# Mutating a minibinder against dTDP-4-dehydrorhamnose 3,5-epimerase

Our target was bacterial dTDP-4-dehydrorhamnose 3,5-epimerase.

Target sequence: MDKLDNNEQIEGVIIQPLRQIENERGTVLHMLRKDSPLFMGFGEIYFSEVKFDVVKAWKRHKKMTQHFAVPYGKILLVIYDSREGSKTFGEINEYLLGRPDNYNLFRIPPQVYYGFKGLNDTVSLIANCADIPHSPDETEKIDINNNIIPYQWNCKV

Starting binder: MSLAEDLALFERLVAEGRTPEEIAAEFMARHGDGADAVFRARLIAIPYQTPEGRRYHAILRKAYRIAYDDRMRREATGERRPPR

Folding the sequences together gives this model.
């Protein structure tokens, strides 16, 4: 169970279970194929590390669609629908991502705010496949202590 | 109408068991075309991460959507809803 809340799923967020092909030498972890119905085009791929209990939030991209997977560790991913015309405007979704139980691909649409908190006792590794390259003009950031998003990161869960 | 008065009205209507549709109608009558903006401002003002806050947010979100859709429909037809 990767969704931690009972809210309606935010419009355009797509969740797909990912294959984990295990044998005695290790595990092959699938993520994103060009022939996937979730593929939007290739812009860039990169990895983010997050330490235990550290929050990296909040970001919003103007046009970028992102695909997240967490091949090592665990994170709490939080998404807030800031899109006024969306049928899910104002929704907050909370997801647990990580192996082995919550290894899923998350497609995150543009124009929503997202952030994550590291839950693994060392580091967690987030793979991100975006459909366009990162650019400073593409990314909007707001502080975790803001007057836009009603979510508090260090509130007892 | 002040922020405090709008919040008190919202809380009263919720306590009375009013539906999001009824709450949206009341705020649209009071605020006209401004009703959805009022509901949007309240999402920020009510802490989310309590059981009561989650309940209030669910109701606010539905009321917001009703008021927003009403305003968009009226803007497409040129009609206006003035505040009370």
């Amino acid at each position: 169970m990767d969704k931690l809340d009972n809210n309606e799923q935010i419009e355009g967020v797509i969740i797909q279970p990912l294959r984990q092909i295990e044998n005695e030498r290790g595990t092959v972890l699938h993520m994103l194929r060009k022939d996937s119905p979730l593929f939007m085009g290739f812009g860039e791929i990169y990895f983010s590390e997050v330490k235990f209990d550290v929050v990296k939030a909040w970001k919003r991209h103007k046009k970028m669609t992102q695909h997240f997977a967490v091949p090592y560790g665990k994170i709490l991913l939080v998404i807030y629908d800031s899109r006024e015309g969306s049928k899910t405007f104002g929704e907050i979704n909370e997801y647990l991502l990580g192996r082995p139980d919550n290894y899923n691909l998350f497609r995150i649409p543009p124009q929503v705010y997202y952030g994550f908190k590291g839950l693994n006792d060392t580091v967690s590794l987030i793979a991100n496949c975006a459909d366009i390259p990162h650019s400073p003009d593409e990314t909007e950031k707001i502080d975790i202590n803001n007057n836009i998003i009603p979510y508090q990161w260090n509130c007892k869960v | 109408m002040s922020l405090a008065e709008d919040l008190a009205l919202f809380e009263r209507l919720v306590a009375e068991g009013r539906t999001p549709e009824e709450i949206a109608a009341e705020f649209m009558a009071r605020h006209g075309d401004g009703a959805d903006a009022v509901f949007r401002a309240r999402l920020i003002a009510i802490p989310y991460q309590t059981p009561e806050g989650r309940r209030y947010h669910a109701i606010l979100r539905k009321a917001y959507r009703i008021a927003y859709d009403d305003r968009m429909r009226r803007e497409a037809t040129g009609e206006r809803r003035p505040p009370r």

Every structure and binding effect here was predicted by computer, not measured.

## Q49E + Y68L

Let's begin with binder Q49, a loop residue that lay against target Y151, Q152 and C155, and binder Y68, which met target E84 and G85 from helix 4. With glutamate and leucine there, the design was predicted to bind far worse. It had no reliable placement on the target, so we could blame neither mutation individually.

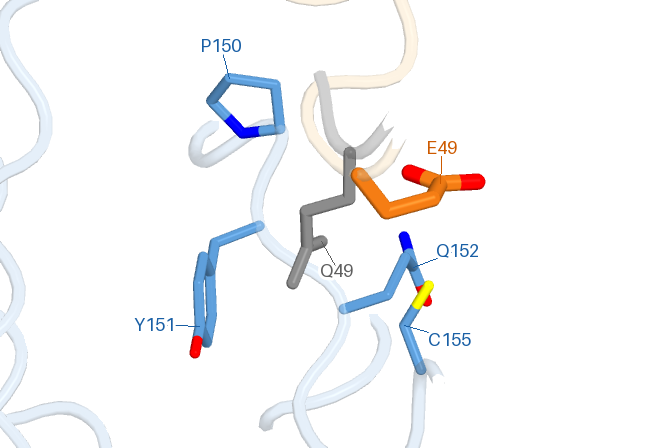
Q49E is overlaid on the earlier pose near target Y151, Q152 and C155, with the old side chain gray, the new orange and the target blue. In every panel, a dashed line is a polar contact in that particular model; the text follows the consensus of the predictions, so the two can differ.

## Y48F + Y64E

Next came two binder tyrosines. Y48, in the loop, hydrogen-bonded to target N7, while Y64, on helix 4, touched target F89 and bonded to the E84 backbone. The predicted loss was large, and the binding geometry uncertain. Perhaps the missing hydroxyls mattered, or target E84 repelled the new glutamate.

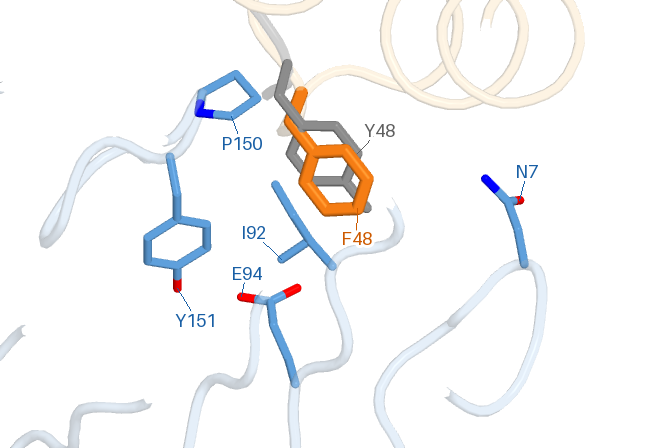
Y48F appears among target N7, I92, P150 and Y151.

## I46L + Y64I

Here binder Y64, beside target E84 and F89, became isoleucine, and loop residue I46, which grazed target P150, became leucine. This was expected to hurt. L46 still grazed the proline, and I64 kept the F89 contact but lost the hydrogen bond, a plausible source of the cost.

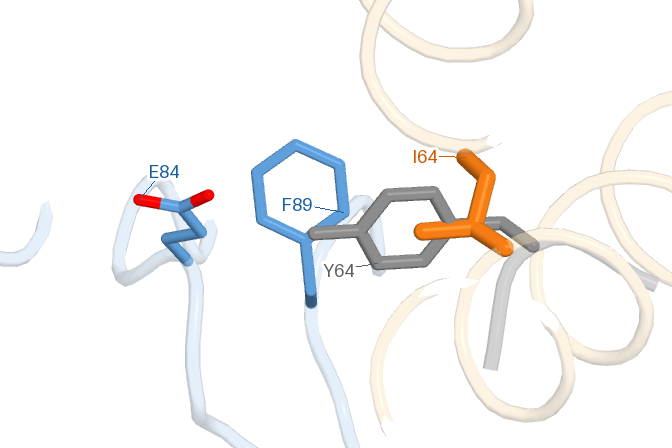
Y64I is shown beside target E84 and F89.

## R61L + R65N

What about the arginines on helix 4? Binder R61 formed a salt bridge with target E91, and R65 bonded to the target backbone at G85 and S86. Replacing both was predicted to be strongly deleterious. No dependable complex emerged, possibly because shorter, uncharged side chains could not reproduce those interactions.

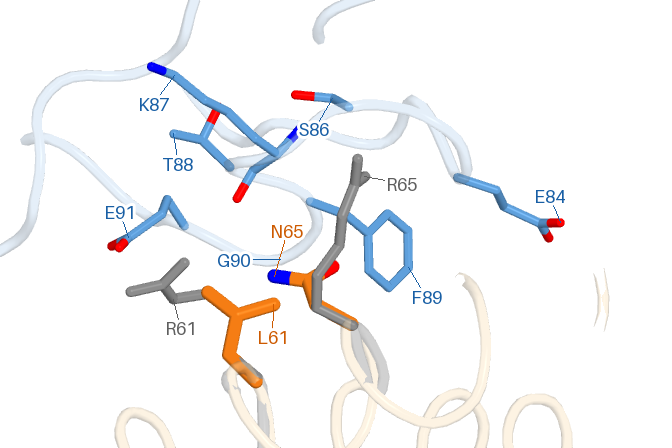
R61L + R65N is overlaid on the earlier pose near target S86, K87 and E91.

## Y48H + Y64H

Now the binder tyrosines facing target N7 and F89 both became histidine. The design was predicted to bind worse. H64 still touched target F89 and bonded to E84, but H48 merely brushed target P150. The smaller ring probably could not span the surface that Y48 had covered.

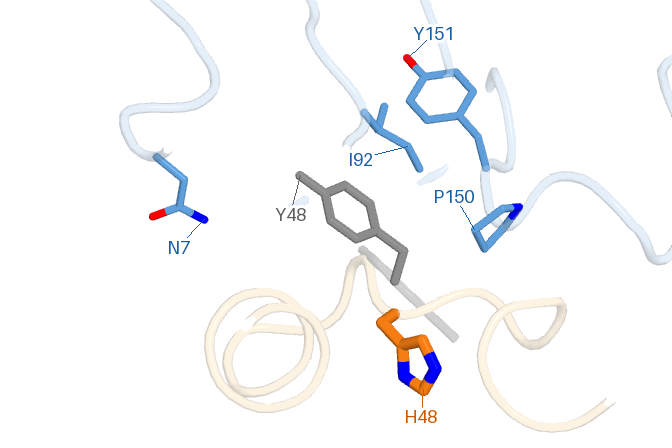
Y48H is drawn with target N7, I92, P150 and Y151.

## P20D + H57L

Binder P20, on helix 2, made no lasting target contact, whereas H57, on helix 4, rested against target P150. Mutating them brought a large predicted loss. Without a trustworthy pose, the contacts offered no explanation, and the starting binder remained the current lead.

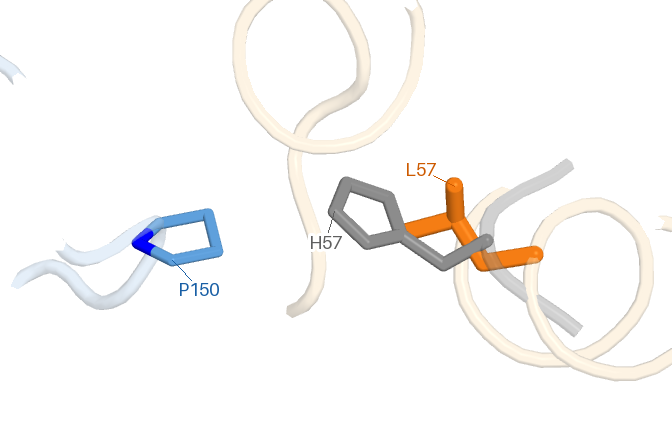
H57L appears next to target P150.

## I44A + Y68F

This design trimmed binder I44, which touched target N147 and I148 from helix 3, and removed the hydroxyl from Y68, beside target E84 and G85. It was predicted to bind far better and became the current lead.

A44 retained target I148, F68 retained target G85, and binder H57 gained a bond to the target's G90 backbone, although several other contacts disappeared. Less bulk may have let the helices settle differently, but neither mutation could take the credit alone.

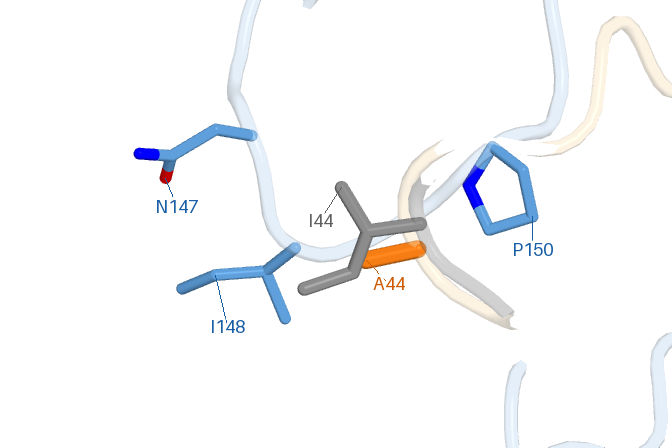
I44A is shown with target N147, I148 and P150.

## F68L + A76R

With both mutations carried forward, binder F68, touching target G85, became leucine, and A76, farther along helix 4 and out of contact, became arginine. The pair was expected to hurt considerably. Neither new residue steadily engaged the target, so lost packing at 68 may have contributed.

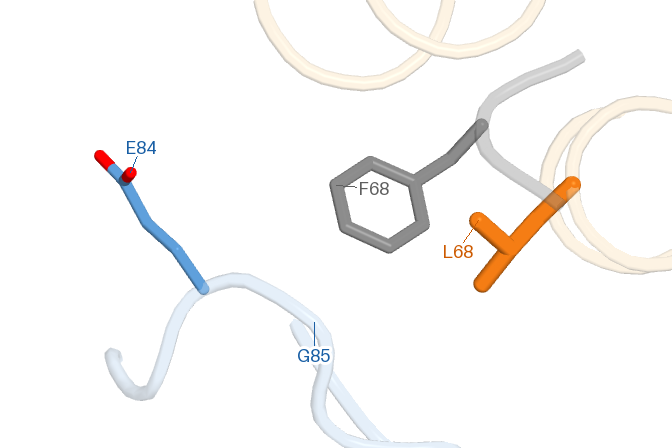
F68L appears near target E84 and G85.

## Y48H + R65Q

In the current lead, binder Y48 contacted target N7, I92, P150 and Y151, and R65 bonded to the target backbone at E84 and S86. With histidine and glutamine, predicted binding was far worse. The complex was too uncertain to read, though shorter side chains might have fallen short at both sites.

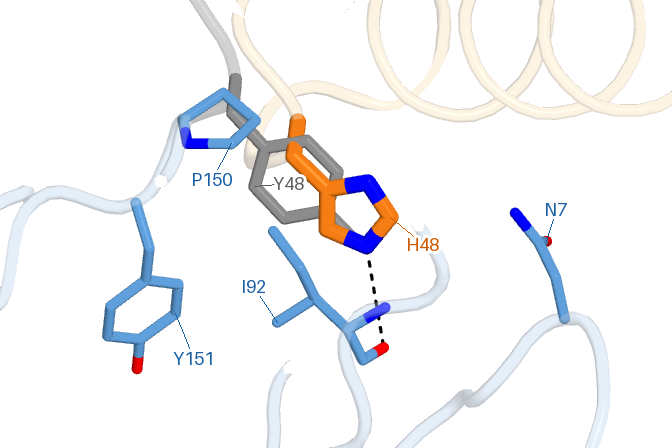
Y48H is seen alongside target N7, I92, P150 and Y151.

## P20E + Q49N

Here the noncontacting binder P20 became glutamate, and Q49, which touched target Y151 and bonded to the Q152 backbone, was shortened by one carbon. The result was a predicted gain, and this design became the current lead.

The pose shifted. N49 kept that bond and touched target C155, while the binder backbone gained hydrogen bonds from residue 48 to target P150 and from both 48 and 49 to target Q152. The shorter amide plausibly drew the loop closer, although P20E may also have contributed.

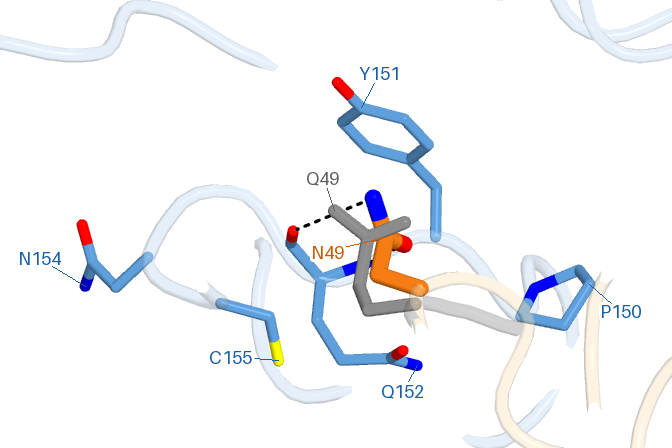
Q49N is drawn with target P150, Y151, Q152 and C155.

## N49L + R65S

From that lead, binder N49, bonded to target Q152, became leucine, and R65, now salt-bridged to target E8, became serine. This was predicted to be highly deleterious. L49 touched only target Y151, and S65 had no steady partner. Losing polar interactions at both sites was the likely cause.

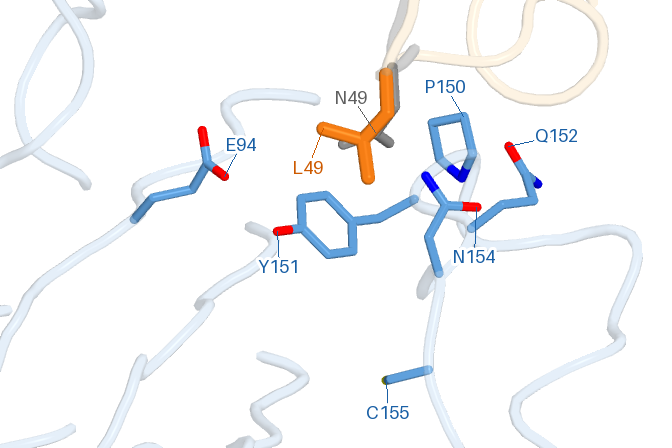
N49L appears beside target Y151, Q152 and C155.

## I46V + H57W

Both of these binder positions lay near target P150, with I46 skimming it and H57 resting on it. The mutations produced a large predicted loss. W57 reached target N7, G90, E91 and I92, yet the binder loop lost its backbone bonds to target Q152. The bulky ring may have gained its contacts at the loop's expense.

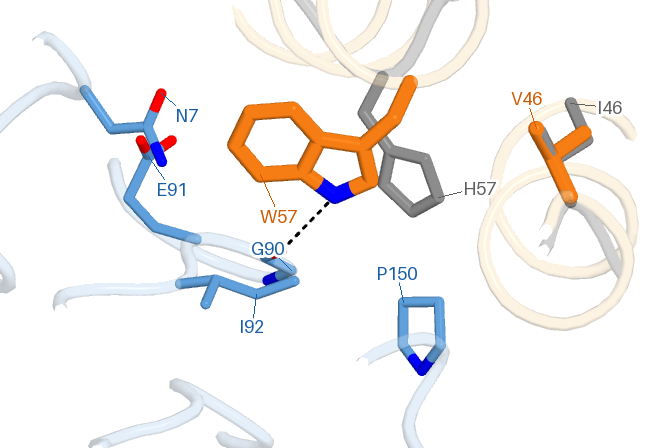
I46V + H57W is shown with target N7, G90, E91, I92 and P150.

## L43F + F68V

Now one ring was added and another removed. Binder L43, on helix 3, touched target F89, while F68 lay against target S86 and K87. The exchange was predicted to be neutral and was not kept. F43 covered target F89 and G90, and V68 hardly reached target K87, so opposing effects may have cancelled.

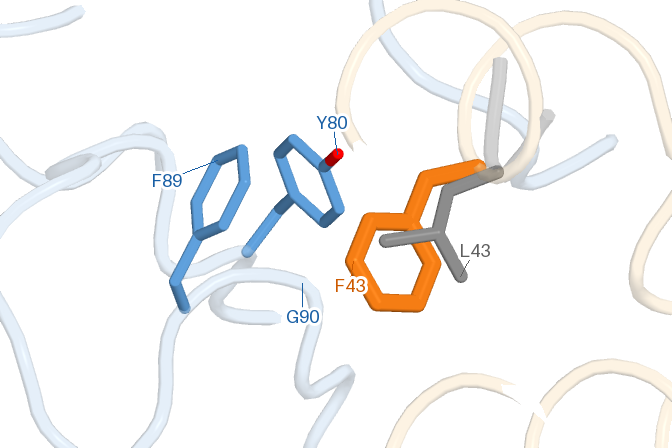
L43F appears with target Y80, F89 and G90.

## R54E + R61Q

On helix 4, binder R54 and R61 formed salt bridges with target E94 and E91, respectively. Reversing one charge and removing the other was expected to hurt badly. No convincing pose remained, consistent with this acidic strand preferring positive partners.

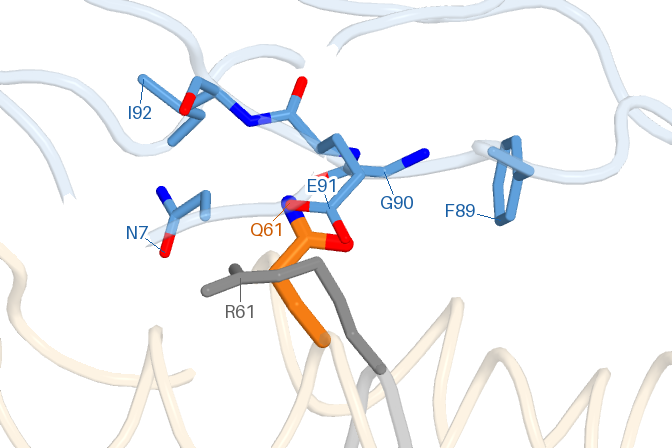
R61Q is overlaid on the earlier pose near target N7, G90 and E91.

## R54S + R65Y

This time serine replaced binder R54, the partner of target E94, and tyrosine replaced R65, the partner of target E8. The design was predicted to bind much worse. Its placement was unresolved, but we could again suspect the missing salt bridges.

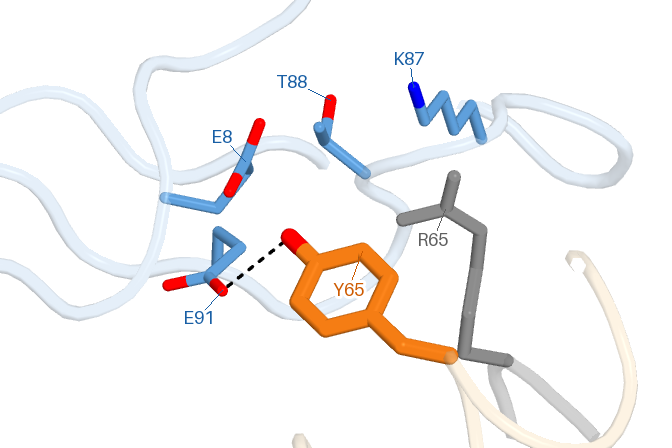
R65Y is drawn near target E8, K87, T88 and E91.

## A44M + Y48W

Next, two binder residues grew: A44, against target I148, and Y48, hydrogen-bonded to target N7. The predicted loss was large. M44 made only glancing contacts, and W48 still touched target I92 and Y151 but lost the bonds to N7 and Q152. Either site may have had trouble accommodating the extra bulk.

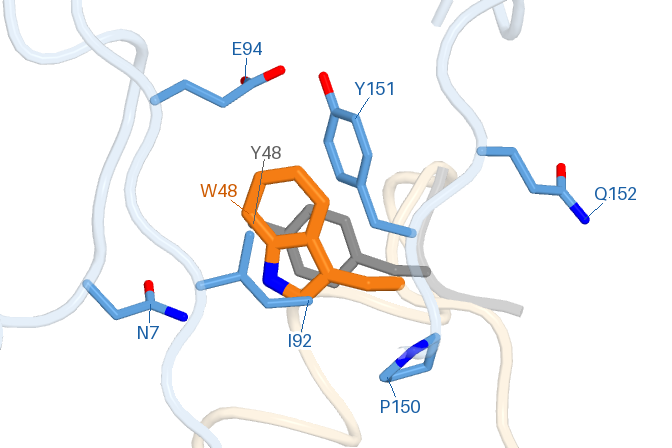
Y48W appears among target N7, I92, E94, Y151 and Q152.

## F68L + T77R

Binder F68, against target S86 and K87, became leucine, while the noncontacting T77 on the same helix became arginine. This was predicted to be deleterious. L68 touched target G85 and K87, and binder Y64 lost its bond to the target's S86 backbone, suggesting a less favorable seating of helix 4.

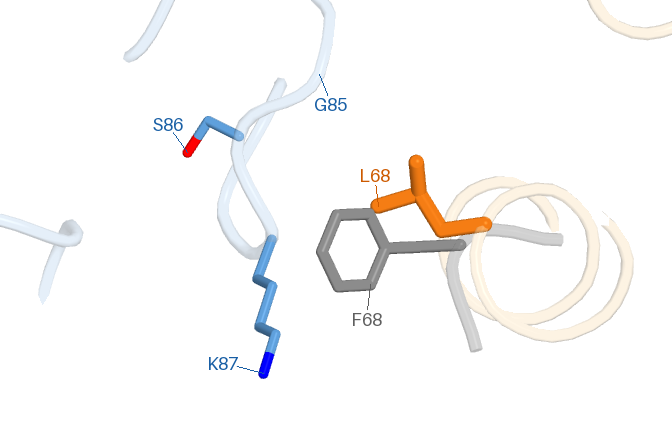
F68L is shown beside target G85, S86 and K87.

## Y48F + N49K

Back in the loop, binder Y48 lost the hydroxyl facing target N7, and N49, bonded to the target's Q152 backbone, became lysine. The design was predicted to bind worse. K49 gained a salt bridge to target E94 and a bond to Y151, but these apparently did not offset losing the bonds to N7 and the Q152 backbone.

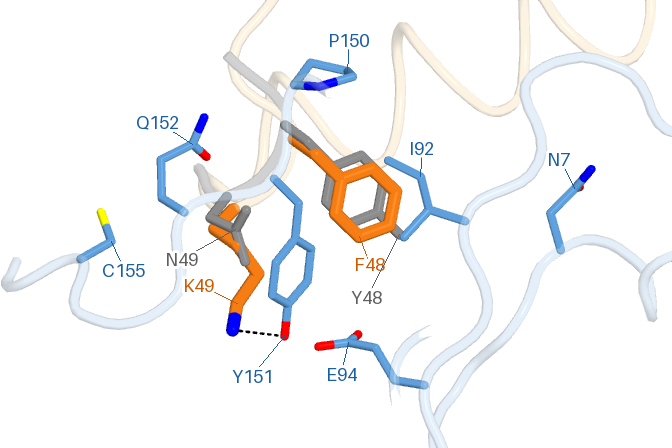
Y48F + N49K is drawn with target N7, E94, Y151 and Q152.

## P20E + I44A + Q49N + Y68F

The best design overall carried these four mutations and was predicted to bind far better than the start, with a confidently modelled interface.

Final binder: MSLAEDLALFERLVAEGRTEEEIAAEFMARHGDGADAVFRARLAAIPYNTPEGRRYHAILRKAYRIAFDDRMRREATGERRPPR

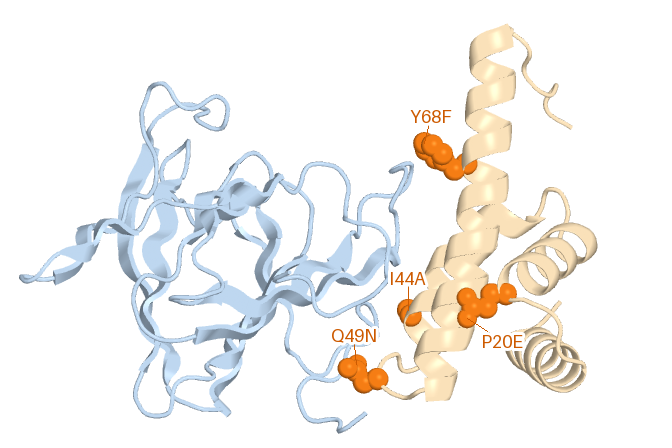
The whole complex shows the target in pale blue and the binder in pale orange, with P20E + I44A + Q49N + Y68F as orange spheres.

So what did this target want? Because mutations came in pairs, each preference is an inference. In the binder loop, the predictions favored tyrosine at 48, with its ring against target I92, P150 and Y151 and its hydroxyl toward N7, and a short amide at 49 bonding to target Q152.

Along helix 4, they favored arginines at 54, 61 and 65, opposite target E94, E91 and E8, with histidine at 57 and tyrosine at 64. Phenylalanine suited 68, although valine was tolerated alongside L43F. On helix 3, they favored alanine at 44 and accepted leucine or phenylalanine at 43. Binder R40 paired with target E84 but was never varied.

The predictions argued against removing those helix 4 arginines, replacing Y48 or Y64, adding bulk at 44 or 57, or putting leucine at 49 or 68. New contacts were no guarantee of a predicted gain when the loop's hydrogen bonds were lost along the way.